Tuning a minibinder against a PemK/MazF family toxin

The binder covers a surface made largely of loops, flanked by strands and part of a helix, where charged side chains lie among hydrophobic ones. This surface belongs to a PemK/MazF family toxin from a type II toxin-antitoxin system of Faecalibaculum rodentium. The 72-residue binder meets it with three helices and a loop between the second and third.

Target sequence: MEDKEIKRGDVFWVDVPAFTRHVAQKIRPCVVISNDRVNKTDNNIMVVPLTHSIKRLDLACNVMVDSLHSVAKCNTVMTVGRELILSKYSEVTQWELQHISAAVATHICG

Starting binder sequence: QPSPWMQALYAMLVAARAKAAANGMTAKQRRKMIFGMVKMMWRMRGEKPWGDDDEDDLDKEEEEQEEAADAQ

Here is the predicted structure of the unmutated complex.
């Protein structure tokens, strides 16, 4: 089975399953946040979804990704199998990736 | 490198979130105040905000979780 080139900071279309009563199954753009050593060897890839909505920037877990006209929902860290990661859409900038990573860490650890 | 506008937006969001917490705002008050400020930042940029009228199920989940937390 050919391994997909999945790098931290890449944005892929991901087939995200429903995981709460409010969140429907659908294909969403997601930022890869797992490190590249893991991405190369593990079937399980950690991602954060993007939304076009700018309505919840009051929350620190919601990080602007202006380069993609999107907001990263850093309270919604998901692990998905490689088979659910479809096509590469784009990449976030290094500045955006740093802020996404910090927001995830803060949401977990305070 | 982030643009000056993005740096200003980021700084404004940090300050506005801190102000909301210091004033004991409800989640609804904070959301309304900060979204208004975000829209003002876009007007200063001279562009229409992308996605200002979009609905997102992820926003609904956050609103429910946050409102429950604020009620404690």
């Amino acid at each position: 089975m050919e391994d997909k080139e999945i790098k931290r900071g890449d944005v892929f279309w991901v087939d995200v399953p429903a995981f709460t009563r409010h969140v429907a199954q659908k294909i969403r753009p997601c930022v890869v946040i797992s490190n590249d050593r893991v991405n190369k060897t593990d079937n399980n890839i950690m991602v954060v979804p993007l939304t076009h909505s700018i309505k919840r920037l009051d929350l620190a877990c919601n990080v602007m990704v202006d380069s993609l006209h999107s907001v990263a929902k850093c309270n919604t860290v998901m692990t998905v199998g490689r088979e659910l990661i479809l096509s590469k859409y784009s990449e976030v900038t290094q500045w955006e990736l740093q802020h996404i990573s910090a927001a995830v860490a803060t949401h977990i650890c305070g | 490198q982030p643009s000056p506008w993005m740096q200003a937006l980021y700084a404004m969001l940090v300050a506005a979130r801190a102000k909301a917490a210091a004033n004991g705002m409800t989640a609804k008050q904070r959301r309304k105040m900060i979204f208004g400020m975000v829209k003002m930042m876009w007007r200063m940029r001279g562009e229409k905000p992308w996605g200002d009228d979009d609905e997102d199920d992820l926003d609904k989940e956050e609103e429910e979780q946050e409102e429950a937390a604020d009620a404690q």

All structures and binding changes here come from computational modelling, not from measurement. Each variant mutates the best binder so far, called the template.

What does Glu66Tyr do in the binder's third helix? It is predicted to be neutral and is not kept. The glutamate forms a salt bridge with target Arg56 but lies near the like charge of target Asp58. Tyrosine gives up both and rests against target Leu59, so the gains and losses may cancel.

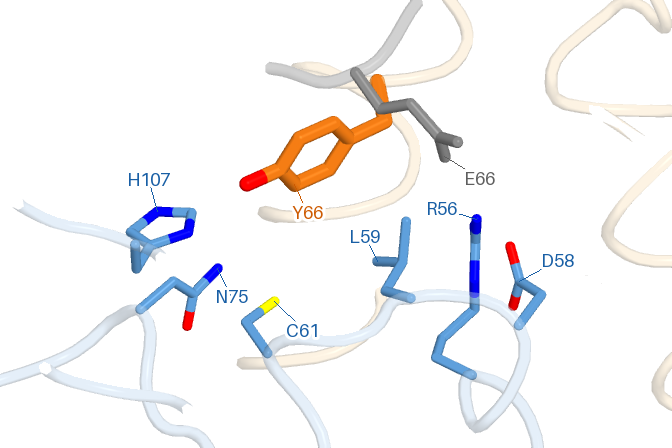
Glu66Tyr, with the old side chain in gray, the new one in orange and target residues, including Arg56, Asp58 and Leu59, in blue. Dashes in these pictures mark polar contacts in a single prediction; a bond that most other predictions lack is treated as absent in the text.

How do Ile34Tyr in the second helix and Glu64Asn in the third fare together? Predicted binding is weaker, and the template stands. Tyr34 still meets target Asp58, but binder Arg17, Arg30 and Arg31 stop packing against that residue. Asn64 keeps a hydrogen bond to target His22 and loses the salt bridge to target Arg21. Either mutation could be responsible.

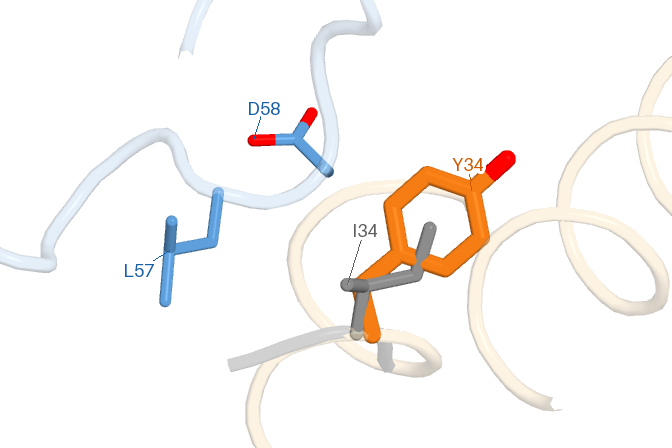
Ile34Tyr beside target Leu57 and Asp58.

Does reversing a charge in the binder's loop with Asp53Arg matter? The modelled interface is about as good as before, so the aspartate stays. Both side chains only graze target Lys55, which probably explains why the charge counts for so little.

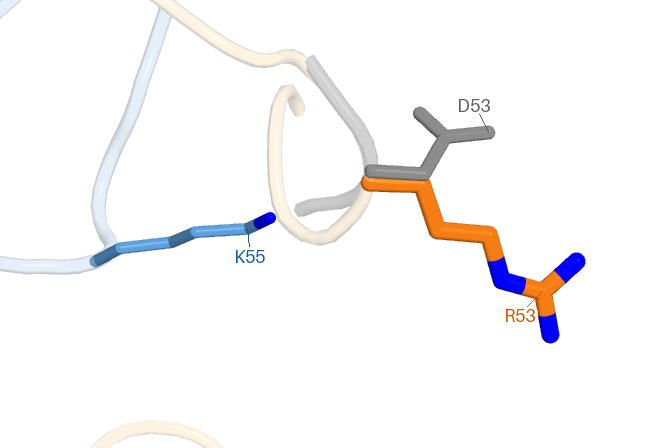
Asp53Arg near target Lys55.

What follows from Asp57Ser at the start of the third helix? Predicted binding holds level, and the mutation is set aside. Serine still touches target Val23, but loses the hydrogen bond to the backbone of target Ala24 and trades the salt bridge with target Arg28 for a hydrogen bond. Binder Asp56 now pairs with that arginine and may compensate.

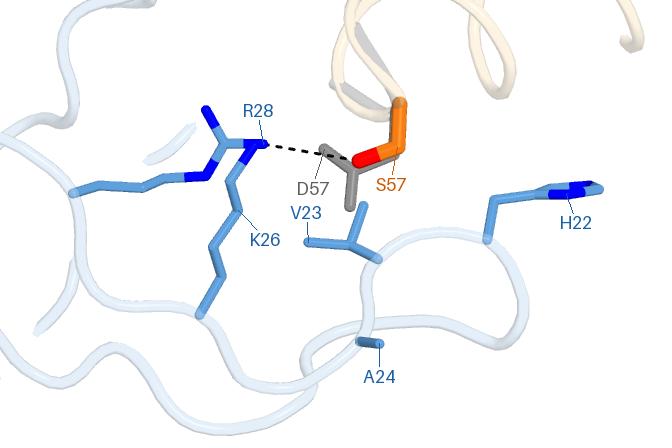
Asp57Ser among target Val23, Ala24 and Arg28.

What if Asp54Glu lengthens an acidic side chain in the loop? This is predicted to be neutral, leaving the template as it is. A backbone hydrogen bond to target Lys55 gives way to packing against target His52 and Ser53, apparently an even exchange.

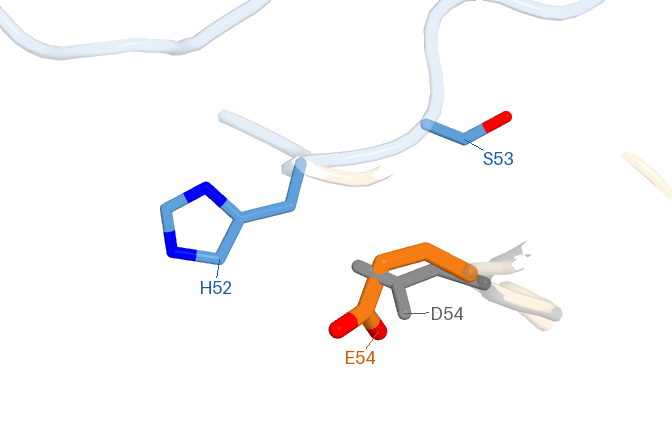
Asp54Glu with target His52 and Ser53.

How does the second helix take Trp42Phe? The modelled interface improves, and this variant becomes the template. Tryptophan lies against target Ile54 and Met64, whereas phenylalanine contacts only the methionine. The smaller ring may fit this hydrophobic patch more easily, though the contacts alone do not explain the gain.

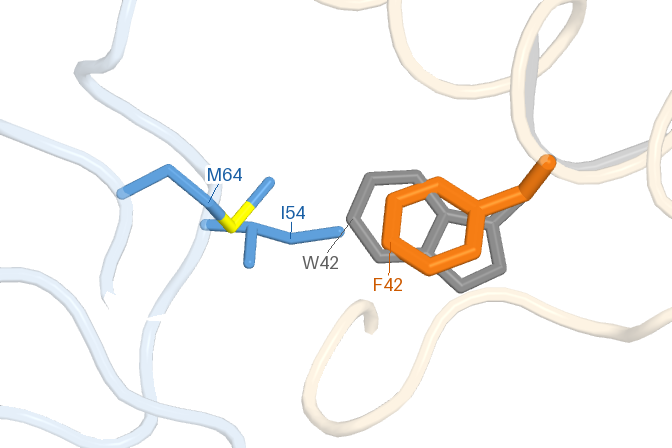
Trp42Phe next to target Ile54 and Met64.

What is the effect of Leu13Ala in the first helix? It is predicted to be deleterious, so leucine is retained. Leucine packs against target Leu57, which alanine can hardly reach. The lost hydrophobic contact is the likely cost, and a new one between binder Trp5 and target Met64 does not make up for it.

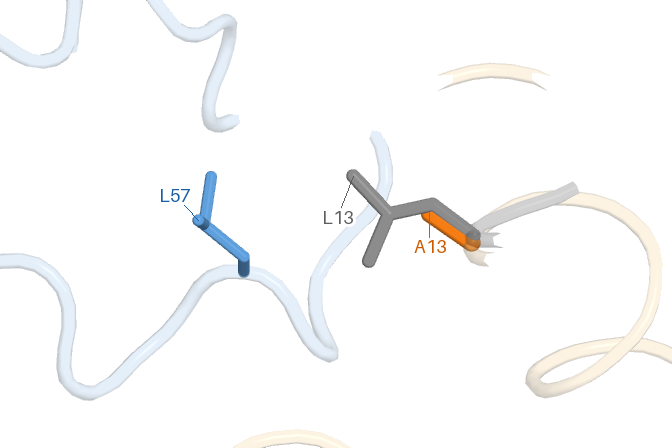
Leu13Ala opposite target Leu57.

What comes of exchanging aromatic rings in the loop with Trp50Tyr? Predicted binding is much the same, and tryptophan stays. Tyrosine loses touch with target His52 and Ser70, yet still covers target Ile54, Met64 and His69 and keeps the hydrogen bond to target Asp66. These shared contacts seem to be enough.

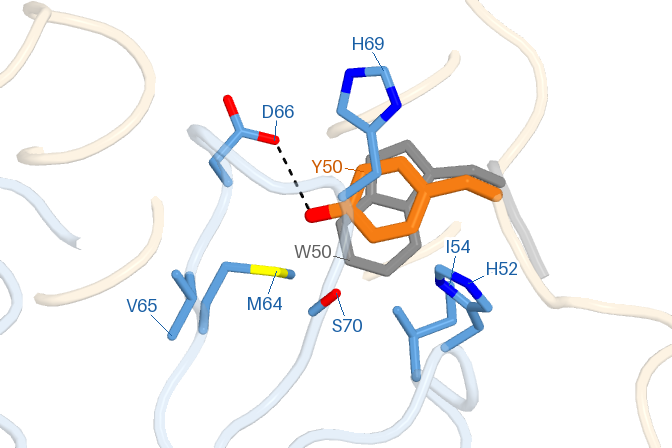
Trp50Tyr amid target His52, Ile54, Met64, Asp66 and His69.

How does Asp54Glu behave now that the template carries Phe42? Again it is predicted to be neutral and is not adopted. Both acids lie against target His52. The backbone hydrogen bond to target Lys55 disappears, perhaps offset as binder Asp52 settles against target Ile54.

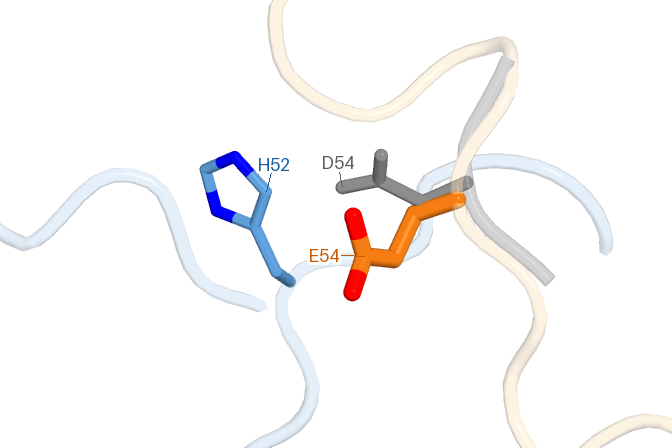
Asp54Glu beside target His52.

What happens when Asp53Ala and Asp57Asn remove negative charges from the loop and third helix? The modelled interface neither improves nor deteriorates, and neither mutation is kept. Ala53 has no lasting target contact, while Asn57 gives up target Val23, Ala24 and Arg28 and only brushes target Lys26. New packing elsewhere, including binder Phe42 against target Ile54, may help, but the contacts do not fully explain this tolerance.

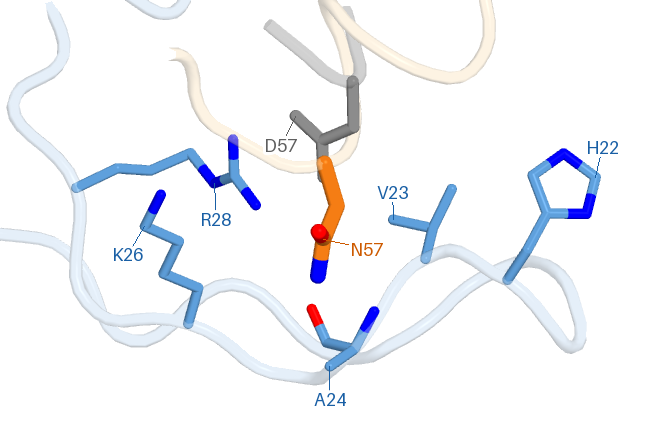
Asp57Asn with target Val23, Ala24, Lys26 and Arg28.

Where does pairing Tyr10Gln in the first helix with Asp52Ala in the loop lead? Predicted binding is stronger, and both mutations enter the template. Glutamine keeps the tyrosine's contact with target His99 but not with target Trp95. Binder residue 52 only skims target Ile54 and Lys55 in either form, but its neighbour Gly51 gains a hydrogen bond to target Ile54, backbone to backbone, and binder Phe42 packs against the same residue. A better seated loop is a plausible cause, though neither mutation can be credited alone.

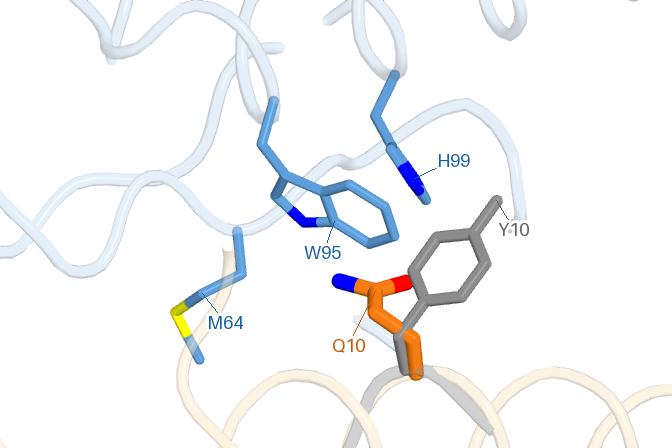
Tyr10Gln near target Met64, Trp95 and His99.

What do Arg17Phe in the first helix and Gly51Ser in the loop do together? The modelled interface deteriorates sharply, and both are discarded. Arginine donates hydrogen bonds to the backbone of target Leu57, Asp58 and Leu59. Phenylalanine cannot, and instead leans on target Arg56 and Asp58. Ser51 touches target His52 but loses the backbone bond to target Ile54, and contacts along the first helix rearrange. Losing either attachment to the target backbone, or both, could account for the drop.

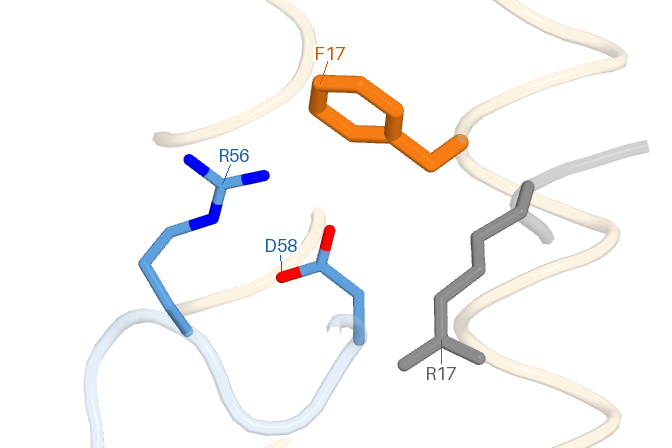
Arg17Phe by target Arg56 and Asp58, with the old binder superimposed on the new pose.

Does Arg30His in the second helix make a difference? Predicted binding hardly moves, so arginine remains. Histidine gives up the salt bridge with target Asp58 and scarcely reaches it, but also removes a positive charge from beside target Arg56. The lost attraction and relieved repulsion may balance.

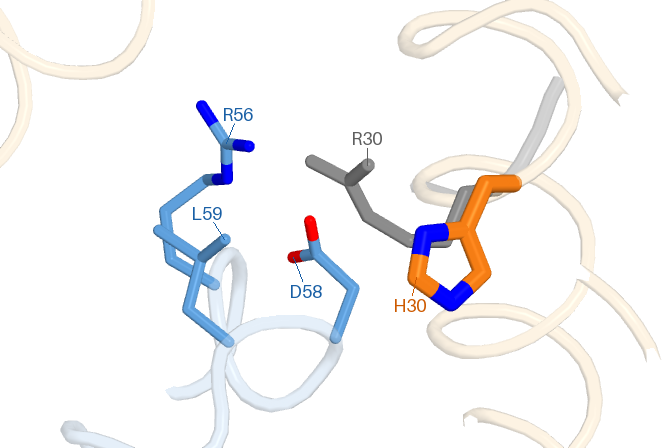
Arg30His facing target Arg56, Asp58 and Leu59.

What results when Glu66Asp shortens an acid in the third helix? The mutation is predicted to be beneficial and joins the template. The salt bridge with target Arg56 persists. Elsewhere, binder Gln10 and Glu61 gain hydrogen bonds to target His99 and Thr20 respectively, while binder Glu62 loses one to target Asn75. The shorter side chain may let the binder sit a little differently, but the local contacts offer no clear reason.

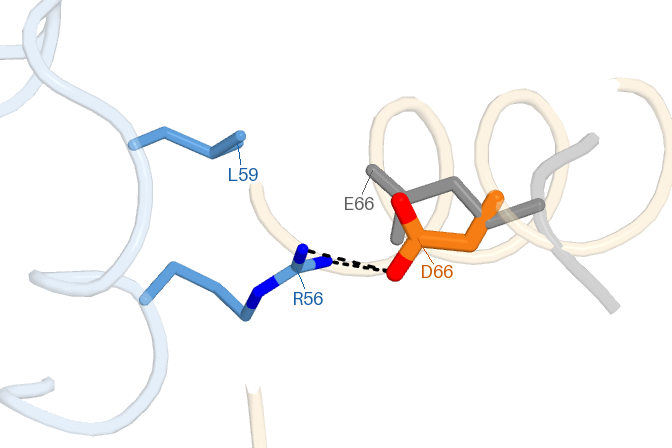
Glu66Asp alongside target Arg56 and Leu59.

How does the third helix respond to Asp57Ser with Glu64Tyr? The pair is predicted to be neutral and is not carried forward. Salt bridges to target Arg28 and Arg21 are lost, although Ser57 hydrogen-bonds to the former and Tyr64 lies against target His22. Added packing of binder Leu58 against target Phe19 and Arg28 may make up the difference.

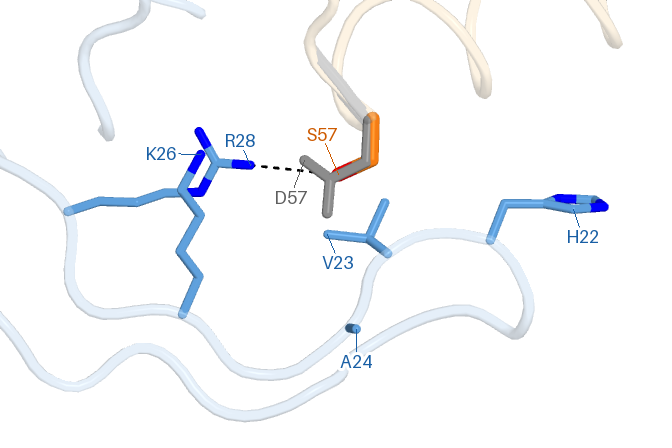
Asp57Ser near target Val23, Ala24 and Arg28.

What about Arg30Lys, which preserves a positive charge in the second helix? Predicted binding is neither stronger nor weaker, and the template is unchanged. Lysine stays against target Asp58 and replaces the salt bridge with a hydrogen bond to its backbone. As with histidine, this suggests that the salt bridge is dispensable.

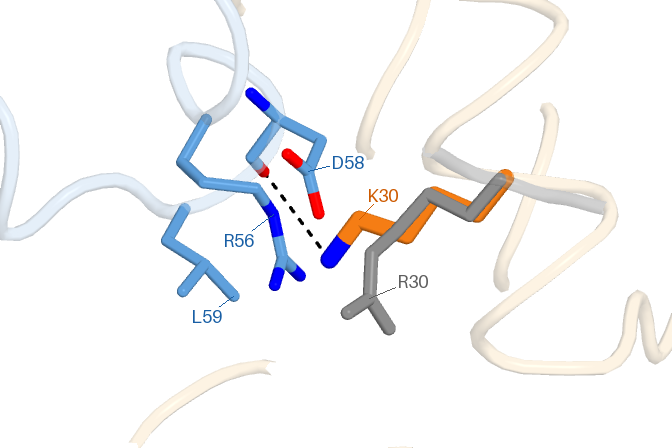
Arg30Lys with target Arg56, Asp58 and Leu59.

What does Arg31His do one position along? The modelled interface holds steady, and the mutation is left out. Histidine preserves the packing against target Arg56 and Asp58, avoids the like charge pairing with the former, and hydrogen-bonds to the backbone of target Lys55. Binder Glu55 loses its salt bridge to that lysine, possibly cancelling any benefit.

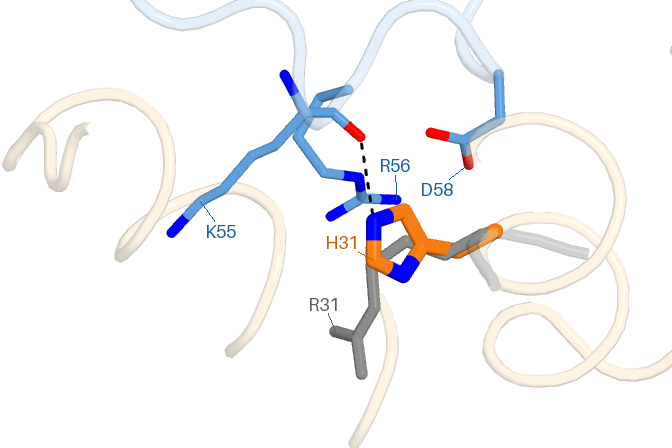
Arg31His beside target Lys55, Arg56 and Asp58.

The best design overall carries Tyr10Gln, Trp42Phe, Asp52Ala and Glu66Asp. Its predicted binding is far stronger than that of the starting binder, and its interface is modelled with confidence.

Its sequence: QPSPWMQALQAMLVAARAKAAANGMTAKQRRKMIFGMVKMMFRMRGEKPWGADDEDDLDKEEEEQDEAADAQ

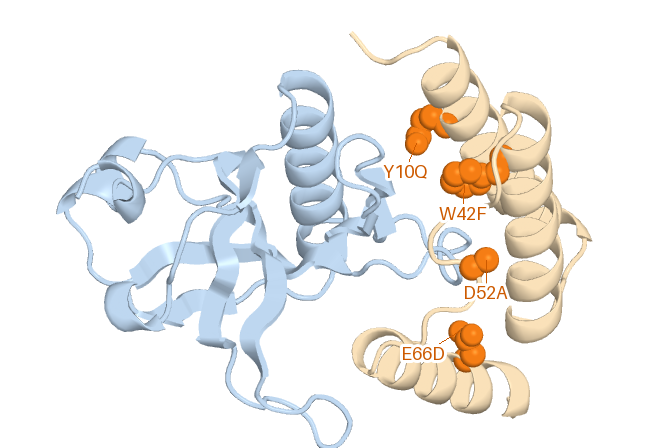
The whole final complex, with the target in pale blue, the binder in pale orange and the side chains that differ from the start as orange spheres.

The predictions favor a binder that grips the target loop from His52 to Ala60 by both backbone and side chains. Binder Arg17 and Gly51 supply hydrogen bonds to that backbone, and Leu13 supplies the hydrophobic reach to cover target Leu57. Over target Ile54 and Met64, phenylalanine is preferred to tryptophan at binder position 42, while either tryptophan or tyrosine serves at 50. Binder Gln10 and Ala52 are favored as a pair.

Along the third helix, the best model sets acidic side chains against target Arg21, Arg28, Arg56 and Lys73, with aspartate preferred at binder position 66. Not every charge appears necessary, since binder positions 30, 31, 53, 54 and 57 tolerate the replacements tried. The predictions disfavor trimming Leu13 to alanine, combining Ile34Tyr with Glu64Asn and, above all, combining Arg17Phe with Gly51Ser.